# Shaping an antibody against a glycine-rich site

How does an antibody grip a surface that offers so much backbone and so few large side chains? Our site, on a DUF6970 domain-containing protein from Hymenobacter, scatters hydrophobic and charged groups among glycine-rich loops and short strands. A binder has to cover the oily parts while finding hydrogen-bond partners for the polar groups it buries.

Here is the target: MKRTLTLIMLGTLGLNACKKDEVTEDIPGCITQEVEAFTVNSTCKTTGLTTGASVKQYRFQNDLVYVFDEGSCQAGFSLVYNQKCEGIGSLGGFAGSTKINGESFSKAEFMRTIWQN

And here is the starting antibody Fv: VH: DVQLQESGPSLVKPSQTLSLTCSVTGDSITTKLWSWIRKFPGNRLEYMGFVYGNGNPVYNPSLKSRISITRDTSKNQYYLDLNSVTTEDTATYYCANFRLVYWGQGTLVTVSA VL: DIVLTQSPATLSVTPGNSVSLSCRASQSIYRNLHWYQQKSHESPRLLIKYASTLESGIPSRFSGSGSGTDFTLSINSVETEDFGMYFCQQSSDPLFTFGGGTKLEIK

Co-folded model of the target and the binder:
Amino acid sequence: MKRTLTLIMLGTLGLNACKKDEVTEDIPGCITQEVEAFTVNSTCKTTGLTTGASVKQYRFQNDLVYVFDEGSCQAGFSLVYNQKCEGIGSLGGFAGSTKINGESFSKAEFMRTIWQN
Amino acid sequence: DVQLQESGPSLVKPSQTLSLTCSVTGDSITTKLWSWIRKFPGNRLEYMGFVYGNGNPVYNPSLKSRISITRDTSKNQYYLDLNSVTTEDTATYYCANFRLVYWGQGTLVTVSA
Amino acid sequence: DIVLTQSPATLSVTPGNSVSLSCRASQSIYRNLHWYQQKSHESPRLLIKYASTLESGIPSRFSGSGSGTDFTLSINSVETEDFGMYFCQQSSDPLFTFGGGTKLEIK
């Protein structure tokens, strides 16, 4: 795992050079504020077999969305926000939700990691 | 500073629709998620459902055929409609943010003939 | 369906003494457990989030512990304003559930 994706300028995972520069420049300030609040309350850290809490950017339905994942320690759900910082759905949880706006999130293209614990 | 306030009738007849309004100040209803909760006589709490910032609702399955949660972004309000009520729907109804940190004061709704 | 079972249903205590309240989950909810206080004629007040994190403005005599299925709310040196109902709530799923409550009353 590379916490260097918290640099948002250059990460080594999930981004190619052109996409990283473009995506880094498009993060809304209100998302940055949500990330700051999320990190204060996040306790799940990446270790051997656990994947820690994270915030990841995806392209979905021709838009950029942000998935706030509490990590595998909590086996919880992830809230999904759009570029306007509107909550648009959730993924996972006990029900195993897989759809946002009626479409499977498996169709989303991973863009970059905004923050990783 | 986020504040929530429930409003609506305190008495509803059986078989009618219970309709409540939550007025939100201090934050936009489009950037957060918003909940309805009720407390029955005897102190049992039930999470009824919530609405996402884009207006999509999620309902407790026990209420799914009877509940509707909607919003009016121009008024910064969201709403509860509970259809076909019975006396078992008598409760204090609360609106709250999604994480249940900010709660309205609660409004008692009695369902009685 | 995640069921939270609180015990005891009623707990009588003399002010100044310490108490512990139990909440058990029907399946592991990890640390996704939150505690609320509700006094007569008031709305619920968040005390503890994520099993053990004290909410801002809550007195330090309140503390929480546990993970998985067994959780405890502790009140050190109970004060007269602490009497009322206490509820646990899980957030492992977006459709939250509550425990049945524990009434804390004067002995």

HC and LC mark the antibody's heavy and light chains, each numbered sequentially. Every structure we discuss is computed, and every change in binding is a prediction rather than a measurement. Each step mutates the best design so far, the reference, and is compared with it.

## 1. HC Y52->F / LC F96->I

With HC Y52->F / LC F96->I, computed binding goes up. In CDR-H2, HC F52 still lies against target G87, I88 and G89 but, lacking the hydroxyl, stops hydrogen bonding to target S90. In CDR-L3, LC I96 gives up the old ring's contact with target F77, while LC D93 gains target G93. These contacts hardly explain the improvement, but the pair becomes our reference.

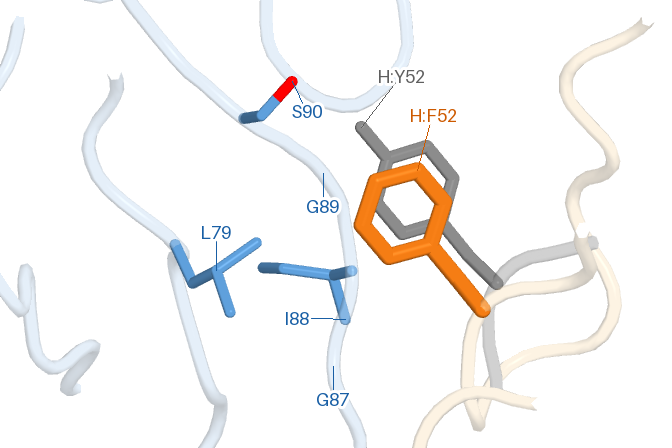
HC Y52->F beside target L79 and G87 to S90, with the old side chain gray, the new one orange and target residues blue. Here and below, any dashes link polar atoms that lie close in one sampled model; a bond that most other predictions lack is treated as absent in the text.

## 2. LC S92->Y

LC S92->Y underperforms in silico. This CDR-L3 serine touches target F94, whereas the bulkier tyrosine settles against target C73, Q74 and A75. Nearby, LC Y30 trades target A75 for C73, and the hydrogen bond from LC N32 moves from the backbone of target Q74 to its side chain. That disturbance may outweigh the new packing. We keep serine.

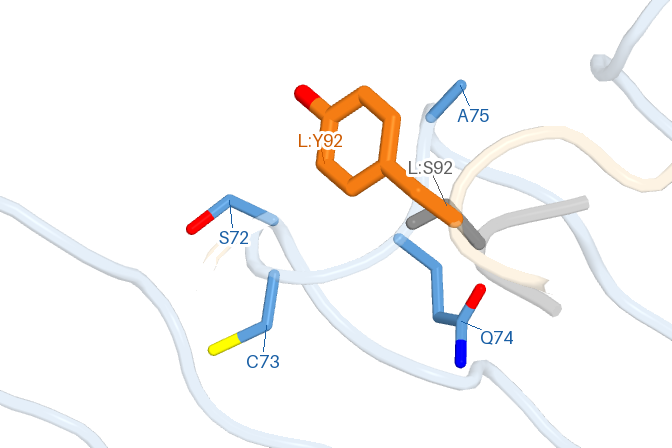
LC S92->Y near target S72 to A75, with the old binder laid onto the new pose.

## 3. HC T31->V / LC D93->M

The calculation disfavors HC T31->V / LC D93->M. Either residue at HC 31, in CDR-H1, touches target C85. In CDR-L3, aspartate hydrogen bonds to the backbone of target F94 and A95; methionine reaches target F77 but loses the A95 bond. HC G53 also loses its backbone bond to target G87. Lost polar pairing is a plausible cost, though neither mutation is isolated. Both are dropped.

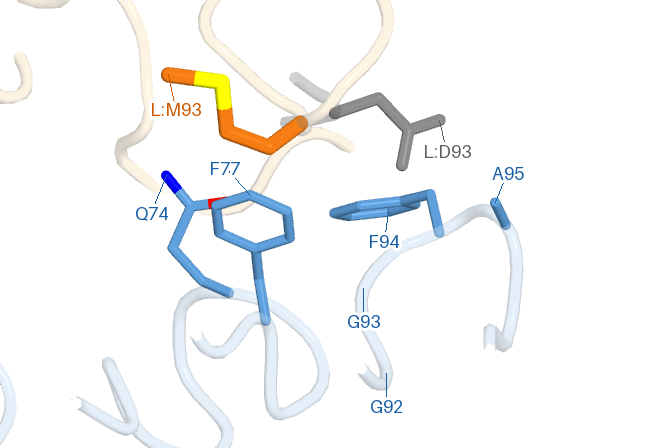
LC D93->M among target Q74, F77 and G92 to A95.

## 4. LC Y30->V / LC Y50->L

Predicted binding is greatly reduced by LC Y30->V / LC Y50->L. In the reference, LC Y30 in CDR-L1 covers target Q74 and A75, and LC Y50 in CDR-L2 grazes Q74. Smaller aliphatic groups may cover this loop poorly, but the variant cannot be placed reliably, so its contacts are unknown. The tyrosines stay.

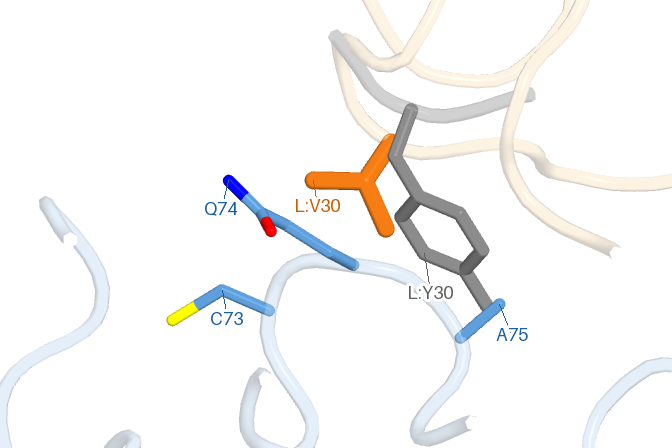
LC Y30->V beside target C73, Q74 and A75.

## 5. LC R31->T / LC P94->I

LC R31->T / LC P94->I is predicted to be helpful. The CDR-L1 arginine has no stable partner on the target, while the shorter threonine hydrogen bonds to target Q74. In CDR-L3, isoleucine meets target F77 as proline does, although LC D93 loses its hold on target G93 and F94. The new bonds could be responsible, or the release of proline's backbone constraint. We carry both forward.

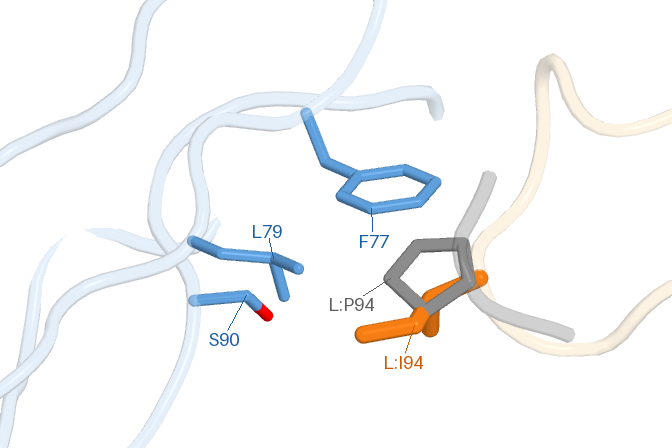
LC P94->I with target F77, L79 and S90.

## 6. LC S92->Y

On this reference, LC S92->Y improves predicted binding. Leaving serine's contact with target F94 behind, tyrosine lies along target Q74, A75 and G76 and hydrogen bonds to the backbone of target S72 and G76. We keep it.

Notice that this very mutation is disfavored in step 2. The backgrounds differ only by LC T31 and I94, so that pair apparently lets the loops accommodate the ring.

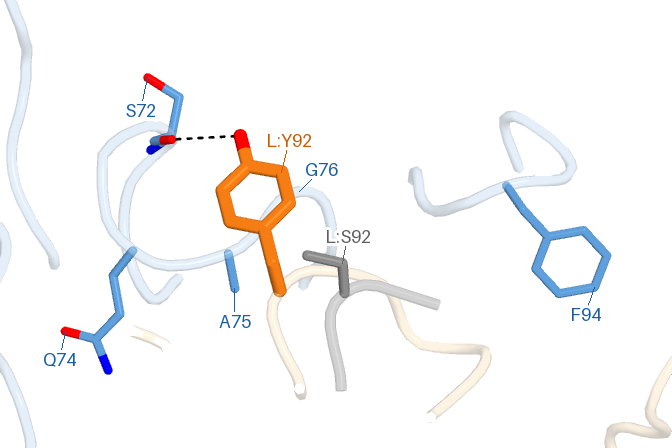
LC S92->Y with target S72, Q74, A75, G76 and F94.

## 7. HC L33->I

Computed binding goes down sharply with HC L33->I. Leucine, in CDR-H1, spans target L79 and Y81; isoleucine reaches only L79. The two are isomers, so the likely issue in this background is shape: isoleucine branches closer to the backbone. Leucine stays.

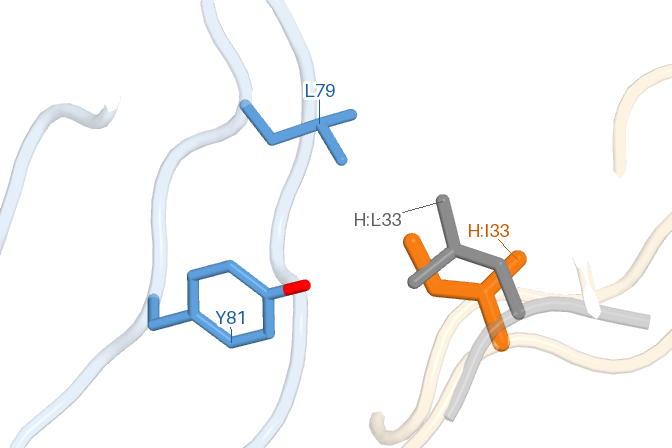
HC L33->I facing target L79 and Y81.

## 8. HC L33->I / HC F52->Y

HC L33->I / HC F52->Y is strongly disfavored by the calculation. In the reference, HC L33 meets target L79 and Y81, and HC F52 meets target L79, G87, G89 and S90. The variant gives no trustworthy structure to compare. Step 7 casts suspicion on isoleucine, but the hydroxyl's share is unknown, and we take neither.

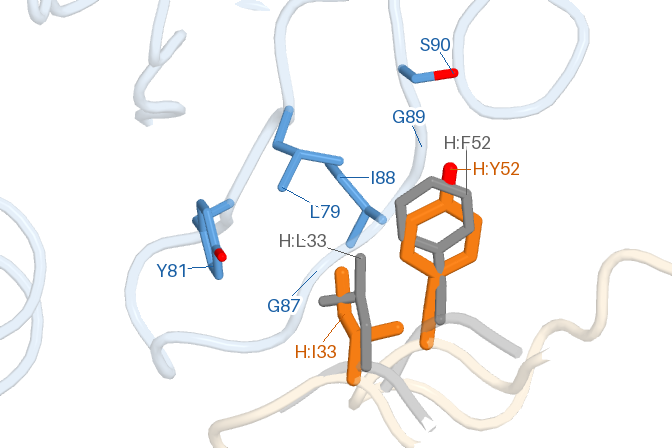
HC L33->I / HC F52->Y with target L79, Y81 and G87 to S90.

## 9. LC Y50->L

LC Y50->L alone is predicted to be very harmful. Tyrosine rests against target N41 and Q74, whereas leucine merely brushes target T43. The effects spread: HC F98 leaves target F77, and LC Y92 loses its bond to target S72 and its packing against G76. The tyrosine may help seat both chains, and we retain it.

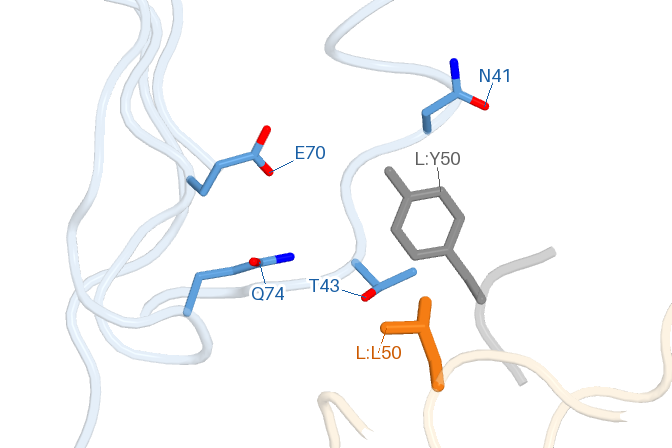
LC Y50->L near target N41, T43, E70 and Q74.

## 10. HC F52->Y / LC I96->F

HC F52->Y / LC I96->F outperforms the reference in silico. HC Y52 again hydrogen bonds to the side chain and backbone of target S90, and LC F96 reaches target F77, which isoleucine misses. In CDR-H3, HC F98 gains target L79 and HC R99 gains target F77, suggesting a more complete hydrophobic cluster.

We adopt both and thereby undo step 1. With the intervening LC mutations in place, the preference reverses.

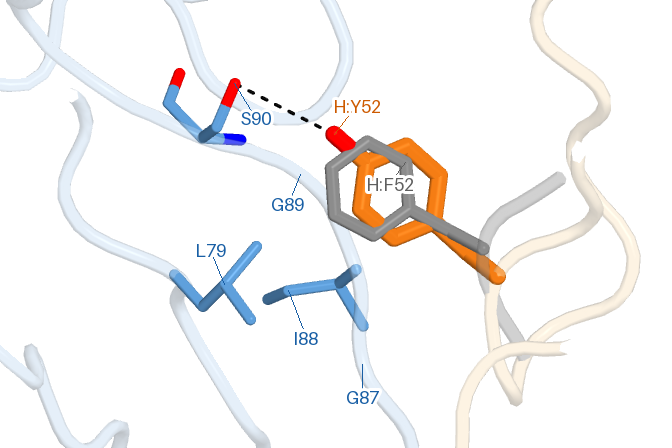
HC F52->Y alongside target L79 and G87 to S90.

## 11. HC Y52->F / LC Y50->R

After HC Y52->F / LC Y50->R, computed binding goes down steeply. HC F52 still covers the strand but cannot offer target S90 a hydroxyl. LC Y50, in this reference, touches and hydrogen bonds to target E70. You might expect arginine to form a salt bridge there, yet it only skims target N41, T43 and Q74. Either loss could matter, and the reference stands.

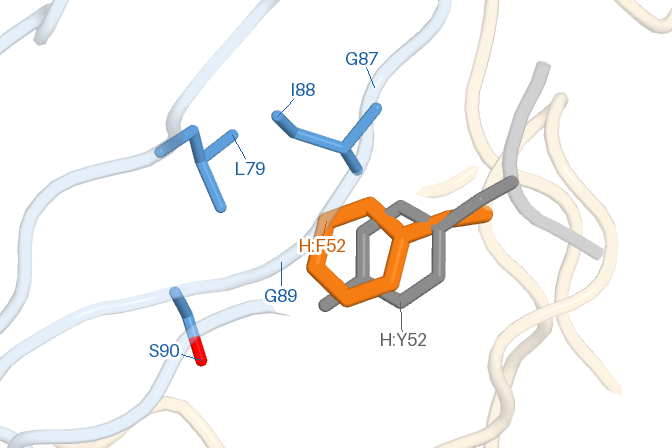
HC Y52->F against target L79 and G87 to S90.

## 12. HC L33->I / LC Y92->F

Predicted binding is essentially unchanged by HC L33->I / LC Y92->F. Both rings at LC 92 contact target A75, G76 and F94, and the tyrosine makes no interface hydrogen bond here, so its hydroxyl may be dispensable. HC I33 again loses target Y81, yet without the large penalty of step 7. The contacts don't tell us why. We keep the reference.

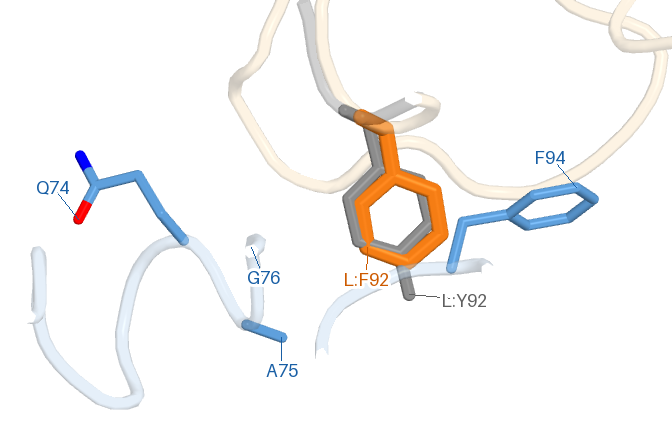
LC Y92->F beside target Q74, A75, G76 and F94.

## 13. HC L33->V / LC Y30->G

HC L33->V / LC Y30->G underperforms badly in silico. Valine shortens the side chain spanning target L79 and Y81, and glycine removes the ring covering target Q74 and A75. Lost packing in both chains is a reasonable guess, but the modelled placement is too uncertain to check. Neither goes forward.

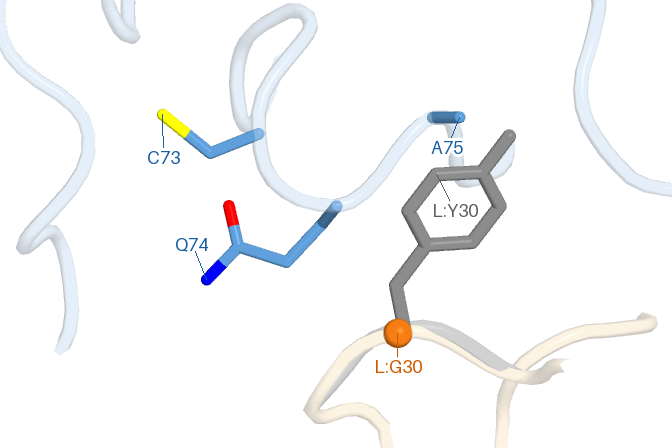
LC Y30->G near target C73, Q74 and A75, with the variant laid onto the earlier design's pose.

## 14. HC L33->M / LC N32->S

HC L33->M / LC N32->S reduces predicted binding. Methionine, though long and flexible, keeps target L79 and misses Y81. In CDR-L1, serine preserves asparagine's bond to the backbone of target Q74 but loses the packing against that residue. HC F98 and R99 also let go of target L79 and F77, respectively. The fit seems looser, and we discard the pair.

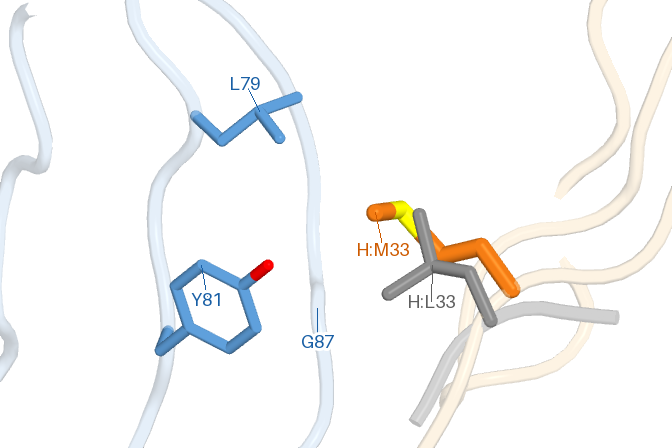
HC L33->M with target L79, Y81 and G87.

## 15. HC N54->S / LC K49->R

The calculation heavily disfavors HC N54->S / LC K49->R. In CDR-H2, serine still bonds to target G87, but asparagine's contact with target I88 disappears, as does the backbone-to-backbone pairing of HC 53 and 54 with G87. In the LC framework, arginine loses lysine's hydrogen bond to target N41. Both swaps look conservative, but these bonds probably demand precise geometry. Neither is kept.

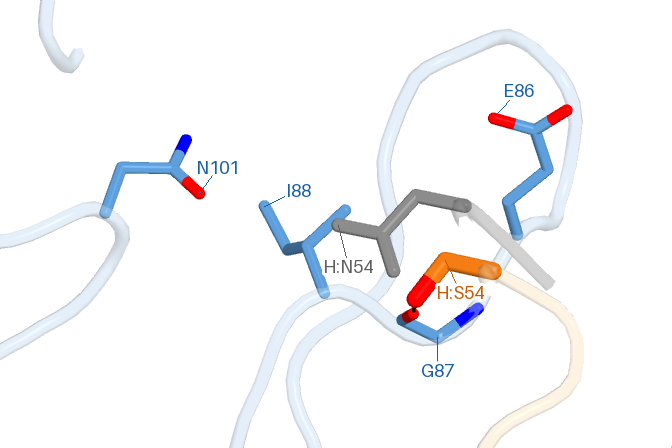
HC N54->S near target E86, G87, I88 and N101.

## What this target wants

The best design is the reference from step 10. It differs from the start by LC R31->T / LC S92->Y / LC P94->I, its predicted binding is greatly improved, and its interface is modelled with confidence.

Here is its sequence: VH: DVQLQESGPSLVKPSQTLSLTCSVTGDSITTKLWSWIRKFPGNRLEYMGFVYGNGNPVYNPSLKSRISITRDTSKNQYYLDLNSVTTEDTATYYCANFRLVYWGQGTLVTVSA VL: DIVLTQSPATLSVTPGNSVSLSCRASQSIYTNLHWYQQKSHESPRLLIKYASTLESGIPSRFSGSGSGTDFTLSINSVETEDFGMYFCQQSYDILFTFGGGTKLEIK

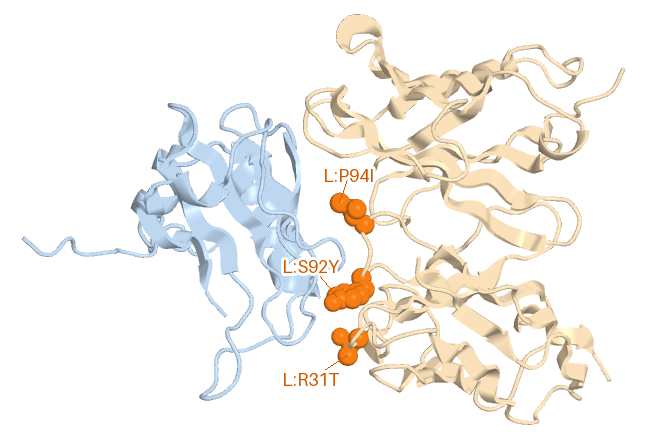
The whole final complex, with the target pale blue, the binder pale orange and the side chains that differ from the start as orange spheres.

The predictions favor hydrophobic cover for target F77, L79 and Y81, supplied by HC L33, HC F98, LC I94 and LC F96. At HC 33, only leucine is seen to reach target Y81.

Along target G87 to S90, they favor backbone pairing from HC G53 and N54, with tyrosine at HC 52 in the final background. Target Q74 to G76 suits rings at LC 30 and 92 and compact hydrogen-bonding residues at LC 31 and 32, although tyrosine at LC 92 helps only after LC T31 and I94 arrive. Target E70 takes a salt bridge from HC R99 and a hydrogen bond from LC Y50, while HC K32 pairs with target E34 and LC K49 with target N41.

The calculation argues against replacing LC Y50 and, through paired mutations only, against shrinking LC Y30, LC N32 or HC N54, or making LC D93 hydrophobic. Finally, avoid treating any verdict as permanent: a mutation disfavored in one background can be favored once its neighbors change.